# Shaping a minibinder against an adenylyl-sulfate kinase

The target is adenylyl-sulfate kinase from Erysipelotrichaceae.

Target sequence: MIQRGSLMLRNVVFVLTGKAQSGKDTVAVMIQQLLKSKYESSSIQLAYADVLKDICVRNYGYRDKDKDRAILQNVGDVIRQNNEDYFVHVVWDLIVSMMSNTKYFIVTDARFENEMRPEPYNHYLSIVNVYIDNKNKHGLRGDVAKHESEQIATTPDLSKFDYVIDNSKDLEDTFLEVMKMVDNVIDNQARAYQELREETGLDVPQTETKQ

Starting binder: MLENLSESDRKKVEELKKGAYGKQFKKIFKVIEKRFKKFYGKSKDARESDLYIAFFRFETYELIKEFEELEKEN

Modelled complex:
């Protein structure tokens, strides 16, 4: 029996959603640490916000130390009005360019429905939508909290997510939930791969498949 | 479809179809081809069609690598 990496084990993209300060970056690091330590696998983090911040720094005088989310929201609105999928195309085309060398990706900040499971990428990549819940954090305040980019995280339809990670307790508890999620995702891929091998006869000794 | 592969990969596909695991290779390669035909034919623009070609090339290349290793270790 020969065991190898296979085309049928698709690249995995974890896509995180949650309110500001819910701990999305913490969960992303936990996923990466687990993949590295338990599964000997590297991963790459990507963020839609990093694309927007770069545009704002280069073209609108934004400085990250200012942390003025209203500027980011306003510029993001203009860009999305011209092409609602602009940020999706930037981030996911990067994933496609890197997928030959890296199996795992983490998109840390999905805030719109088209950012969670985008076409046509969802036909070729295994997408895991994760909601990060922290009941101790209310997120942003004021007018910026009412912006469309904050609505999914604030009042989520949980049926749209594959996993919900509770980050309201100690970090150890959160890590156990993250570990359970990652273990399950990888276990499901291993089962699907094994089923494909059985279906095509790769897992059956040649003497048993002789016809 | 094969015209969307490099000449080297096209030759390898034909060789693997006739190899020790040719039956299994053909079954999986048909899945790759069907997925490509289904979505490429529905492409909205050149950007989408280029993405489907890239995915087809990637899936085919990975399948070739897997079966070449299987044949070496047979």
């Amino acid at each position: 029996m020969i065991q190898r990496g296979s085309l049928m084990l698709r690249n995995v993209v974890f896509v995180l959603t949650g309110k500001a300060q819910s701990g999305k970056d913490t969960v992303a690091v936990m996923i990466q640490q687990l993949l590295k330590s338990k599964y000997e696998s590297s991963s790459i983090q990507l963020a839609y916000a990093d694309v927007l911040k770069d545009i704002c720094v280069r073209n609108y005088g934004y400085r990250d130390k200012d942390k003025d989310r209203a500027i980011l929201q306003n510029v993001g609105d203009v860009i999305r009005q011209n092409n609602e999928d602009y940020f999706v195309h930037v981030v996911w085309d990067l994933i496609v360019s890197m997928m030959s060398n890296t199996k795992y990706f983490i998109v840390t900040d999905a805030r719109f429905e088209n950012e969670m499971r985008p076409e046509p990428y969802n036909h070729y990549l295994s997408i895991v939508n994760v909601y990060i819940d922290n009941k101790n954090k209310h997120g942003l305040r004021g007018d910026v909290a009412k912006h469309e980019s904050e609505q999914i995280a604030t009042t989520p339809d949980l049926s749209k997510f594959d996993y919900v990670i509770d980050n309201s307790k100690d970090l150890e508890d959160t890590f156990l939930e993250v570990m359970k999620m990652v273990d399950n995702v990888i276990d499901n891929q291993a089962r699907a791969y094994q089923e494909l091998r059985e279906e095509t006869g790769l897992d059956v000794p040649q003497t048993e498949t002789k016809q | 479809m094969l015209e969307n592969l490099s000449e080297s990969d096209r030759k390898k596909v034909e060789e693997l179809k006739k190899g020790a695991y040719g039956k299994q290779f053909k079954k999986i390669f048909k899945v790759i081809e069907k997925r490509f035909k289904k979505f490429y034919g529905k492409s909205k623009d050149a950007r989408e069609s280029d993405l489907y070609i890239a995915f087809f090339r990637f899936e085919t290349y990975e399948l070739i690598k897997e079966f070449e290793e299987l044949e070496k270790e047979n």

The structures here are all modelled, so every effect on binding is a prediction rather than a measurement.

## Helix 2 and its neighbors

What does p.Ile28Met/p.Arg35Ile/p.Phe39Trp do to the starting design? Predicted binding is much weaker. Originally, Ile28 rests against the target's Met8 and Thr200, Arg35 against its Tyr124, and Phe39 against its His123. Removing Arg35 might relieve repulsion from the target's nearby Arg10, but the variant finds no reliable placement, so there are no new contacts to reveal which change hurts. The starting design remains the running best.

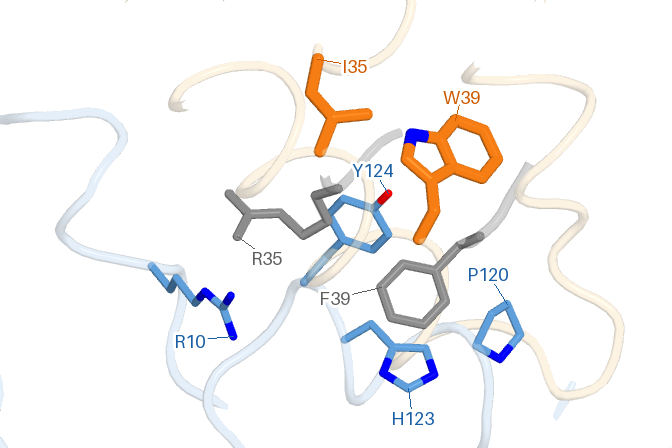
The p.Arg35Ile/p.Phe39Trp changes, laid onto the earlier pose near the target's Arg10, His123 and Tyr124, with old side chains gray, new ones orange and target residues blue. Here and below, any dashes link polar atoms that lie close in one sampled model; the text counts only contacts that most of the models share.

How does p.Ile28Leu/p.Phe39Tyr/p.Glu62Asn fare? The modelled interaction gets stronger, and this becomes the running best. Leu28 keeps the target's Thr200 and trades its Met8 for Leu7 and Leu196, greasy partners well suited to leucine. Tyr39 still lies against the target's His123 and now hydrogen-bonds to it too. Asn62 gives up the glutamate's contact with target Leu7. Any of the three could contribute to the gain.

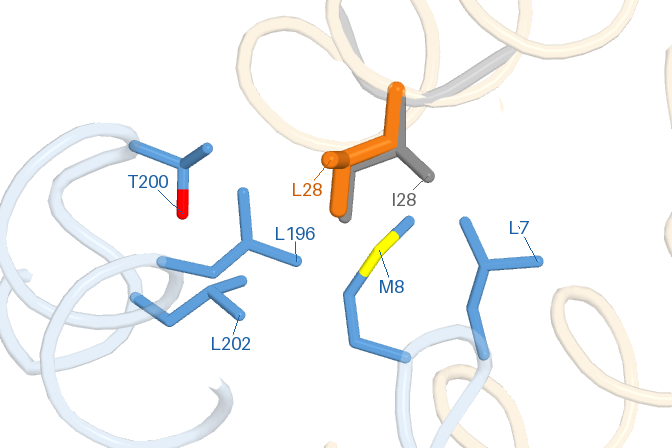
The p.Ile28Leu change among the target's Leu7, Met8, Leu196, Thr200 and Leu202.

And p.Val31Ile/p.Phe67Ile? The calculation favors the pair, and both are carried forward. Val31 has no lasting target contact, while the longer Ile31 just reaches the target's Leu196. On helix 3, Ile67 only grazes target Leu202, which Phe67 had pressed against, and the binder's Leu28 now meets that leucine. The hydrophobic cluster may fit together better, though such light contacts explain little.

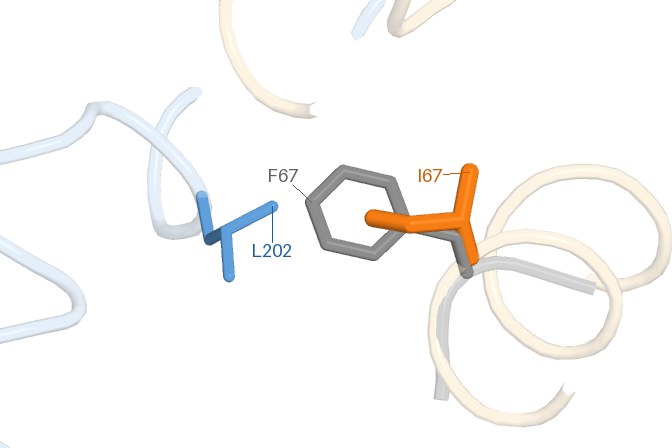
The p.Phe67Ile change beside the target's Leu202.

What comes of p.Gln24Tyr/p.Leu28Met/p.Ile32Val? Predicted binding is far weaker, so the changes are dropped. Gln24 hydrogen-bonds to the backbone of the target's Gly201, whereas Tyr24 only leans on its Thr200 and Leu202. Met28 exchanges target Leu7 and Leu202 for Met8, and the shorter Val32 no longer reaches Leu7. The binder also shifts, costing its Leu51 and Phe55 some packing, so the damage may extend well beyond the changed sites.

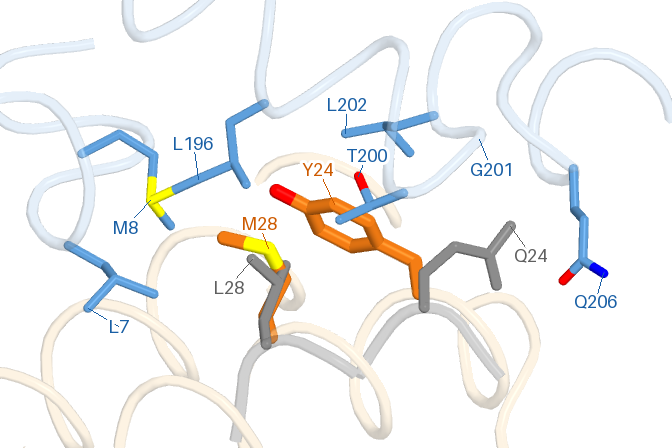
The p.Leu28Met/p.Gln24Tyr changes near the target's Met8, Leu196, Thr200, Gly201 and Leu202.

## The middle and ends of helix 3

What happens with p.Lys27Ile/p.Phe58Tyr? The calculation strongly disfavors it, and the running best stands. On helix 2, Ile27 loses the lysine's contact with the target's Thr200. Phe58 lies on the target's Met99 and Ser100, but in the shifted pose Tyr58 merely brushes a different site, target Asp54. The added hydroxyl may be awkward in the old spot, though its effect cannot be separated from the loss of Lys27.

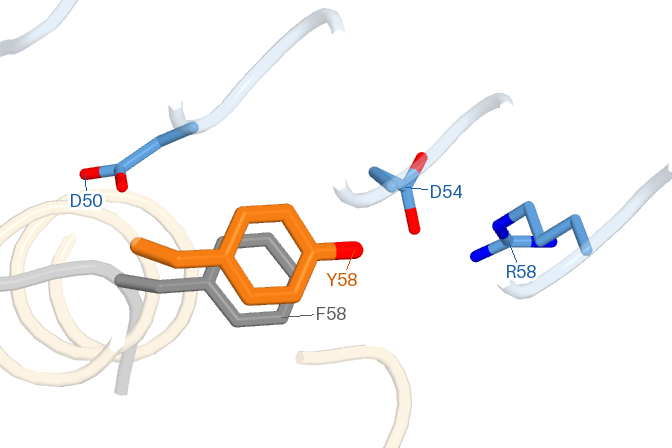
The p.Phe58Tyr change, with the old binder laid onto the new pose near the target's Asp50, Asp54 and Arg58.

What about p.Tyr52His on its own? Predicted binding is stronger, giving a new running best. Like the tyrosine, His52 sits against the target's Pro120 and Tyr124, and it adds a hydrogen bond to Tyr124. The likely advantage is that histidine keeps a flat ring for packing while placing a polar nitrogen within bonding distance.

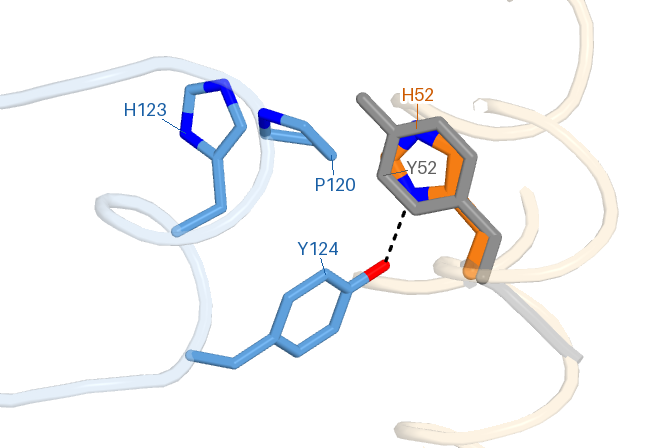
The p.Tyr52His change beside the target's Pro120, His123 and Tyr124.

Does p.Asp50Lys/p.Asn74Ser make a difference? The modelled interaction is essentially unchanged, and neither change is kept. Binder positions 50, on helix 3, and 74, at the chain's end, have no stable target contact before or after, which probably explains why even a charge reversal passes unnoticed. Elsewhere, the binder's Tyr21 moves from the target's Gln206 to its Leu202.

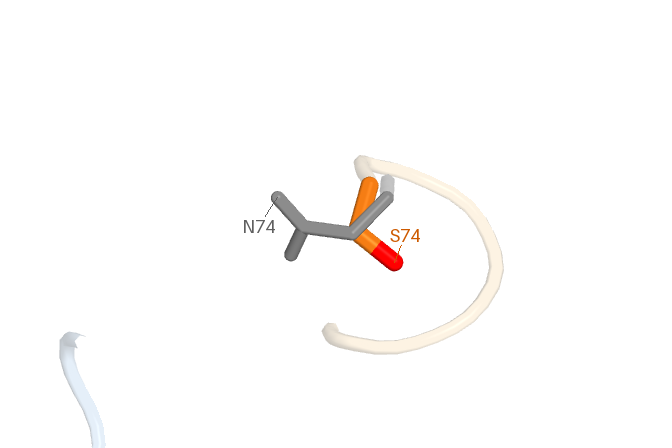
The p.Asn74Ser change, with no target residue close enough to draw.

Where does p.Phe58Trp lead? Predicted binding stays about level, so Phe58 remains. Tryptophan covers the same target residues, Met99 and Ser100, suggesting room for a larger ring but little reward for one. The binder's Leu28 picks up target Leu7, while its Glu66 loses a hydrogen bond to that residue's backbone.

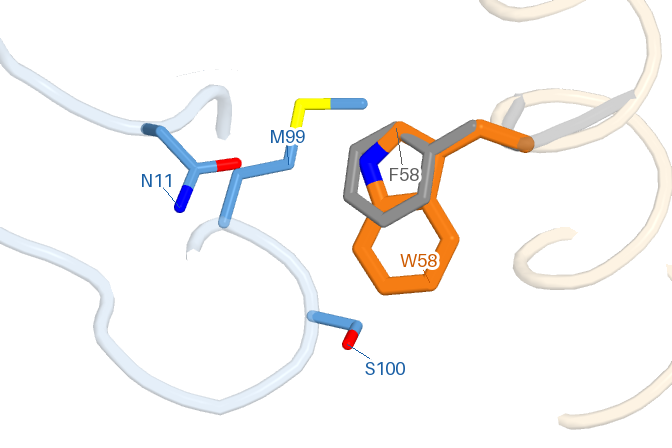
The p.Phe58Trp change near the target's Asn11, Met99 and Ser100.

## Around the target's Thr200 and Tyr124

How does the calculation treat p.Tyr21His/p.Gln24Leu/p.His52Ile? It disfavors the set heavily, and the running best holds. In the loop before helix 2, His21 hardly reaches the target's Gln206, where Tyr21 had rested. Leu24 touches target Thr200, but its side chain cannot hydrogen-bond to Gly201. Ile52 retains contact with target Tyr124 while losing both the bond to it and the packing on Pro120. Each site gives something up, so no single one can take the blame.

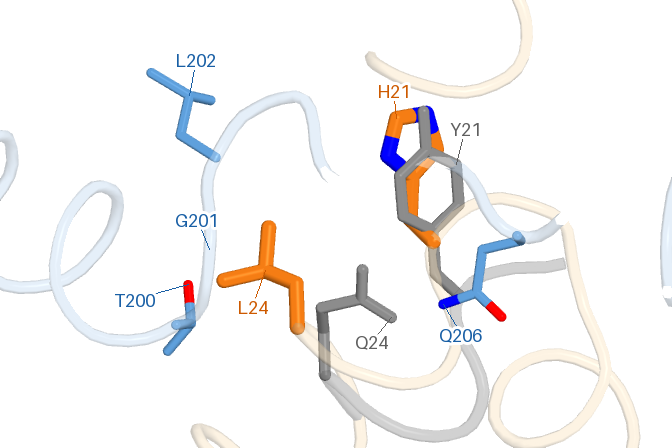
The p.Gln24Leu/p.Tyr21His changes beside the target's Thr200, Gly201, Leu202 and Gln206.

What if p.Leu28Ile restores the original residue? There is no clear difference in predicted binding, and Leu28 stays. Isoleucine keeps the target's Thr200 and Leu202, swapping its Leu196 for Met8. Nearby, the binder's Ala20 and Gln24 gain hydrogen bonds to the target backbone, and its Tyr21 moves from target Gln206 to Pro205. Either branched hydrophobe seems to serve here, which cautions against crediting the earlier three-change gain to leucine alone.

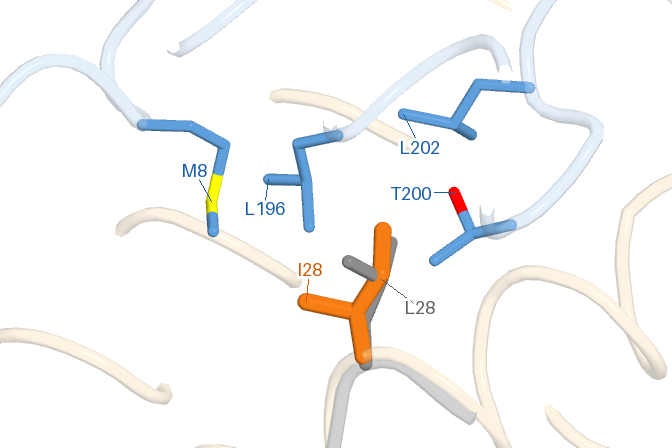
The p.Leu28Ile change among the target's Met8, Leu196, Thr200 and Leu202.

What follows from p.Phe55Arg/p.Glu66Asp? The modelled interaction gets much weaker, with no dependable pose, and the pair is discarded. In the running best, Phe55 nestles among the target's Val96, Met99, Tyr121, Tyr124 and Leu125, a nonpolar setting that would be costly for a charged arginine. Glu66 forms a salt bridge with target Arg197 and hydrogen bonds to Tyr193 and the Leu7 backbone, which a shorter aspartate might struggle to reach. Both explanations are plausible, but neither is tested alone.

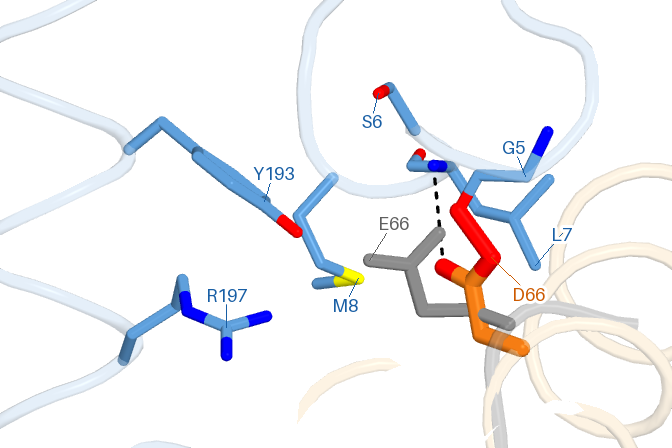
The p.Glu66Asp change near the target's Leu7, Met8, Tyr193 and Arg197.

How about p.Gln24His/p.His52Val? Predicted binding is much weaker, and both are set aside. His24 preserves glutamine's contacts with the target's Gly201 and Leu202 and adds a hydrogen bond to the Thr200 backbone. Val52, however, scarcely meets target Pro120 and Tyr124 and cannot form the histidine's hydrogen bond. That makes position 52 the likelier cause, although the binder's Tyr21, Phe55 and Glu66 lose contacts too.

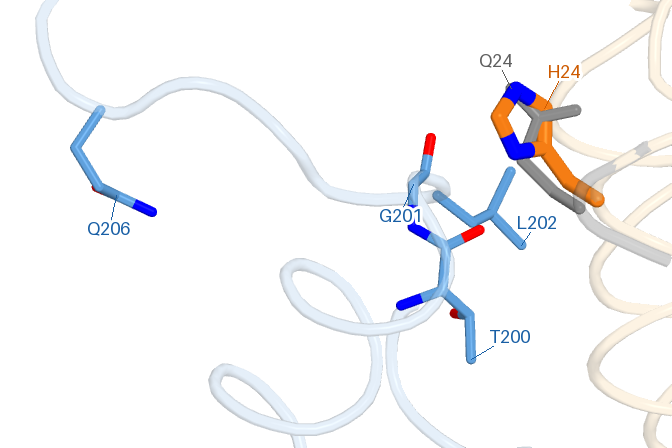
The p.Gln24His change beside the target's Thr200, Gly201, Leu202 and Gln206.

## The rim of the interface

What is the effect of p.Glu48Tyr/p.Lys65Glu/p.Glu73Met, all on helix 3? The calculation strongly disfavors it, leaving the running best in place. Tyr48 keeps the glutamate's contact with the target's Pro120 and adds a hydrogen bond to its His89. Yet the neighboring binder Arg47 loses its salt bridge to target Asp93 and its hydrogen bond to Tyr121, perhaps crowded by the new ring. Glu65 also gives up the lysine's contact with target Leu7, while position 73 stays clear of the target.

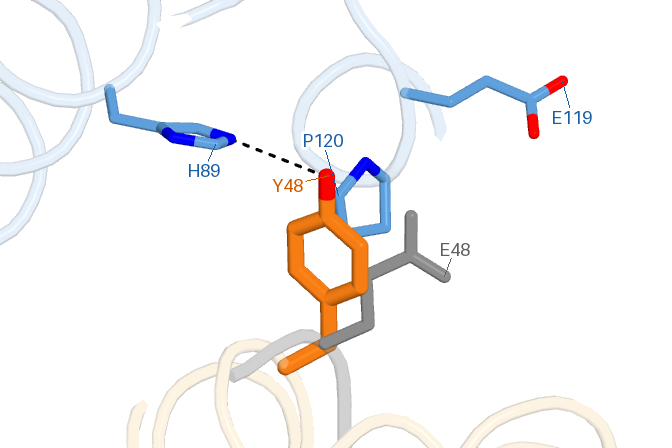
The p.Glu48Tyr change near the target's His89, Glu119 and Pro120.

And the single loop change p.Tyr21Thr? The modelled interaction weakens sharply, so Tyr21 is retained. Threonine loses the tyrosine's contact with the target's Gln206 and finds no substitute. The pose shifts, the binder's Phe55 leaves target Leu125, and its Glu66 loses the bond to Leu7. Since Tyr21 switches partners harmlessly in earlier rounds, what probably matters is a large side chain reaching this stretch of the target, rather than Gln206 in particular.

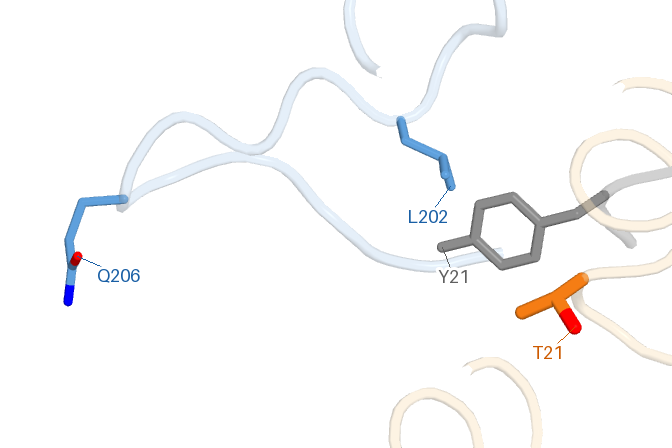
The p.Tyr21Thr change near the target's Leu202 and Gln206.

## The charged residues of helix 3

How does p.Lys27Ala/p.Leu51Met/p.Glu66Ala turn out? Predicted binding is far weaker, and none of the changes is adopted. Ala27 still touches the target's Thr200, and Met51 keeps the leucine's partners, target Val96, Pro120 and Tyr121. Ala66 touches target Leu7 but forfeits the glutamate's salt bridge to Arg197, its hydrogen bonds and its contact with Met8. That lost polar network is the most visible explanation, though the other changes may contribute.

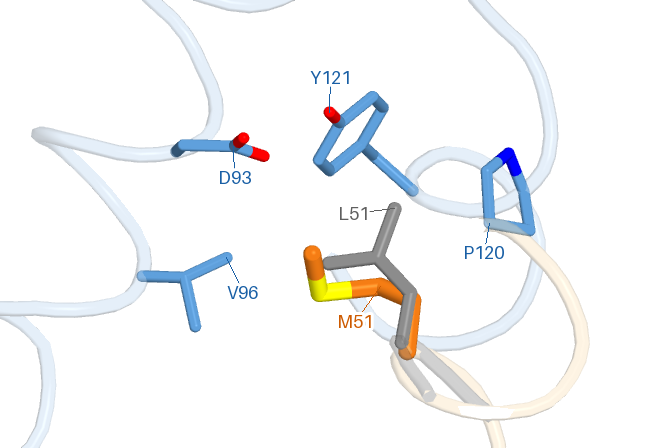
The p.Leu51Met change among the target's Asp93, Val96, Pro120 and Tyr121.

What does p.Arg47Val/p.Glu59Val bring? The calculation disfavors it by a wide margin, and the running best is unchanged. Arg47 forms a salt bridge with the target's Asp93 and hydrogen bonds to its His89 and Tyr121, while short, nonpolar Val47 reaches none of them. Val59 trades a glancing contact with target Tyr124 for packing on Met8. That new packing, and small gains on helix 2, apparently cannot make up for the arginine.

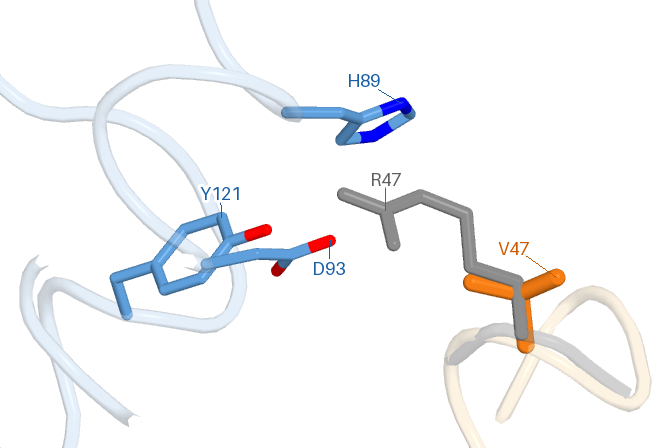
The p.Arg47Val change near the target's His89, Asp93 and Tyr121.

## What this target wants

The best design overall comes from the sixth round. It carries p.Ile28Leu/p.Val31Ile/p.Phe39Tyr/p.Tyr52His/p.Glu62Asn/p.Phe67Ile, has a confidently modelled interface, and is predicted to bind much more strongly than the start.

Final binder: MLENLSESDRKKVEELKKGAYGKQFKKLFKIIEKRFKKYYGKSKDARESDLHIAFFRFETYNLIKEIEELEKEN

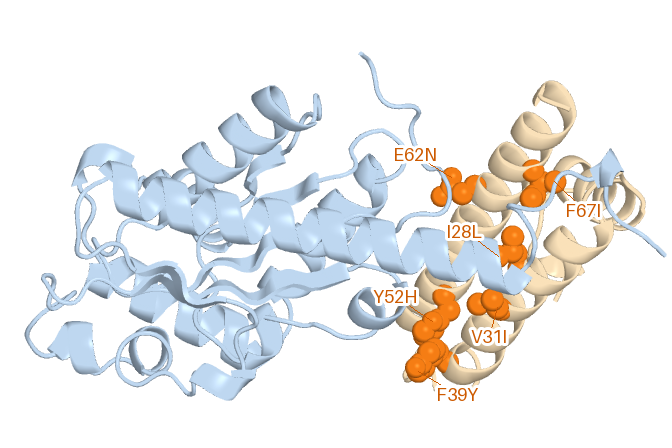
The whole final complex, with the target pale blue, the binder pale orange and the side chains that differ from the start as orange spheres.

The predictions favor a hydrophobic center on helix 3: Leu51 and Phe55 against the target's patch around Val96, Tyr121 and Tyr124, and phenylalanine or tryptophan at binder position 58 over target Met99 and Ser100. A second cluster pairs leucine or isoleucine at binder position 28, supported by Ile67 and Leu70, with the target's Leu202 region.

Around these, the favored side chains combine packing with polar bonds. The clearest case is binder His52, which outperforms tyrosine beside target Tyr124. Binder Tyr21 supplies reach toward target Gln206, and Gln24 bonds to the backbone of target Gly201. Long charged residues appear to anchor helix 3, with Arg47 facing target Asp93 and Glu66 facing target Arg197.

The calculations argue against shrinking binder Tyr21 to threonine. With less certainty, because the changes come in groups, they also argue against shortening Arg47 or Glu66, putting a charge at position 55, replacing His52 with an aliphatic residue, or placing methionine at position 28.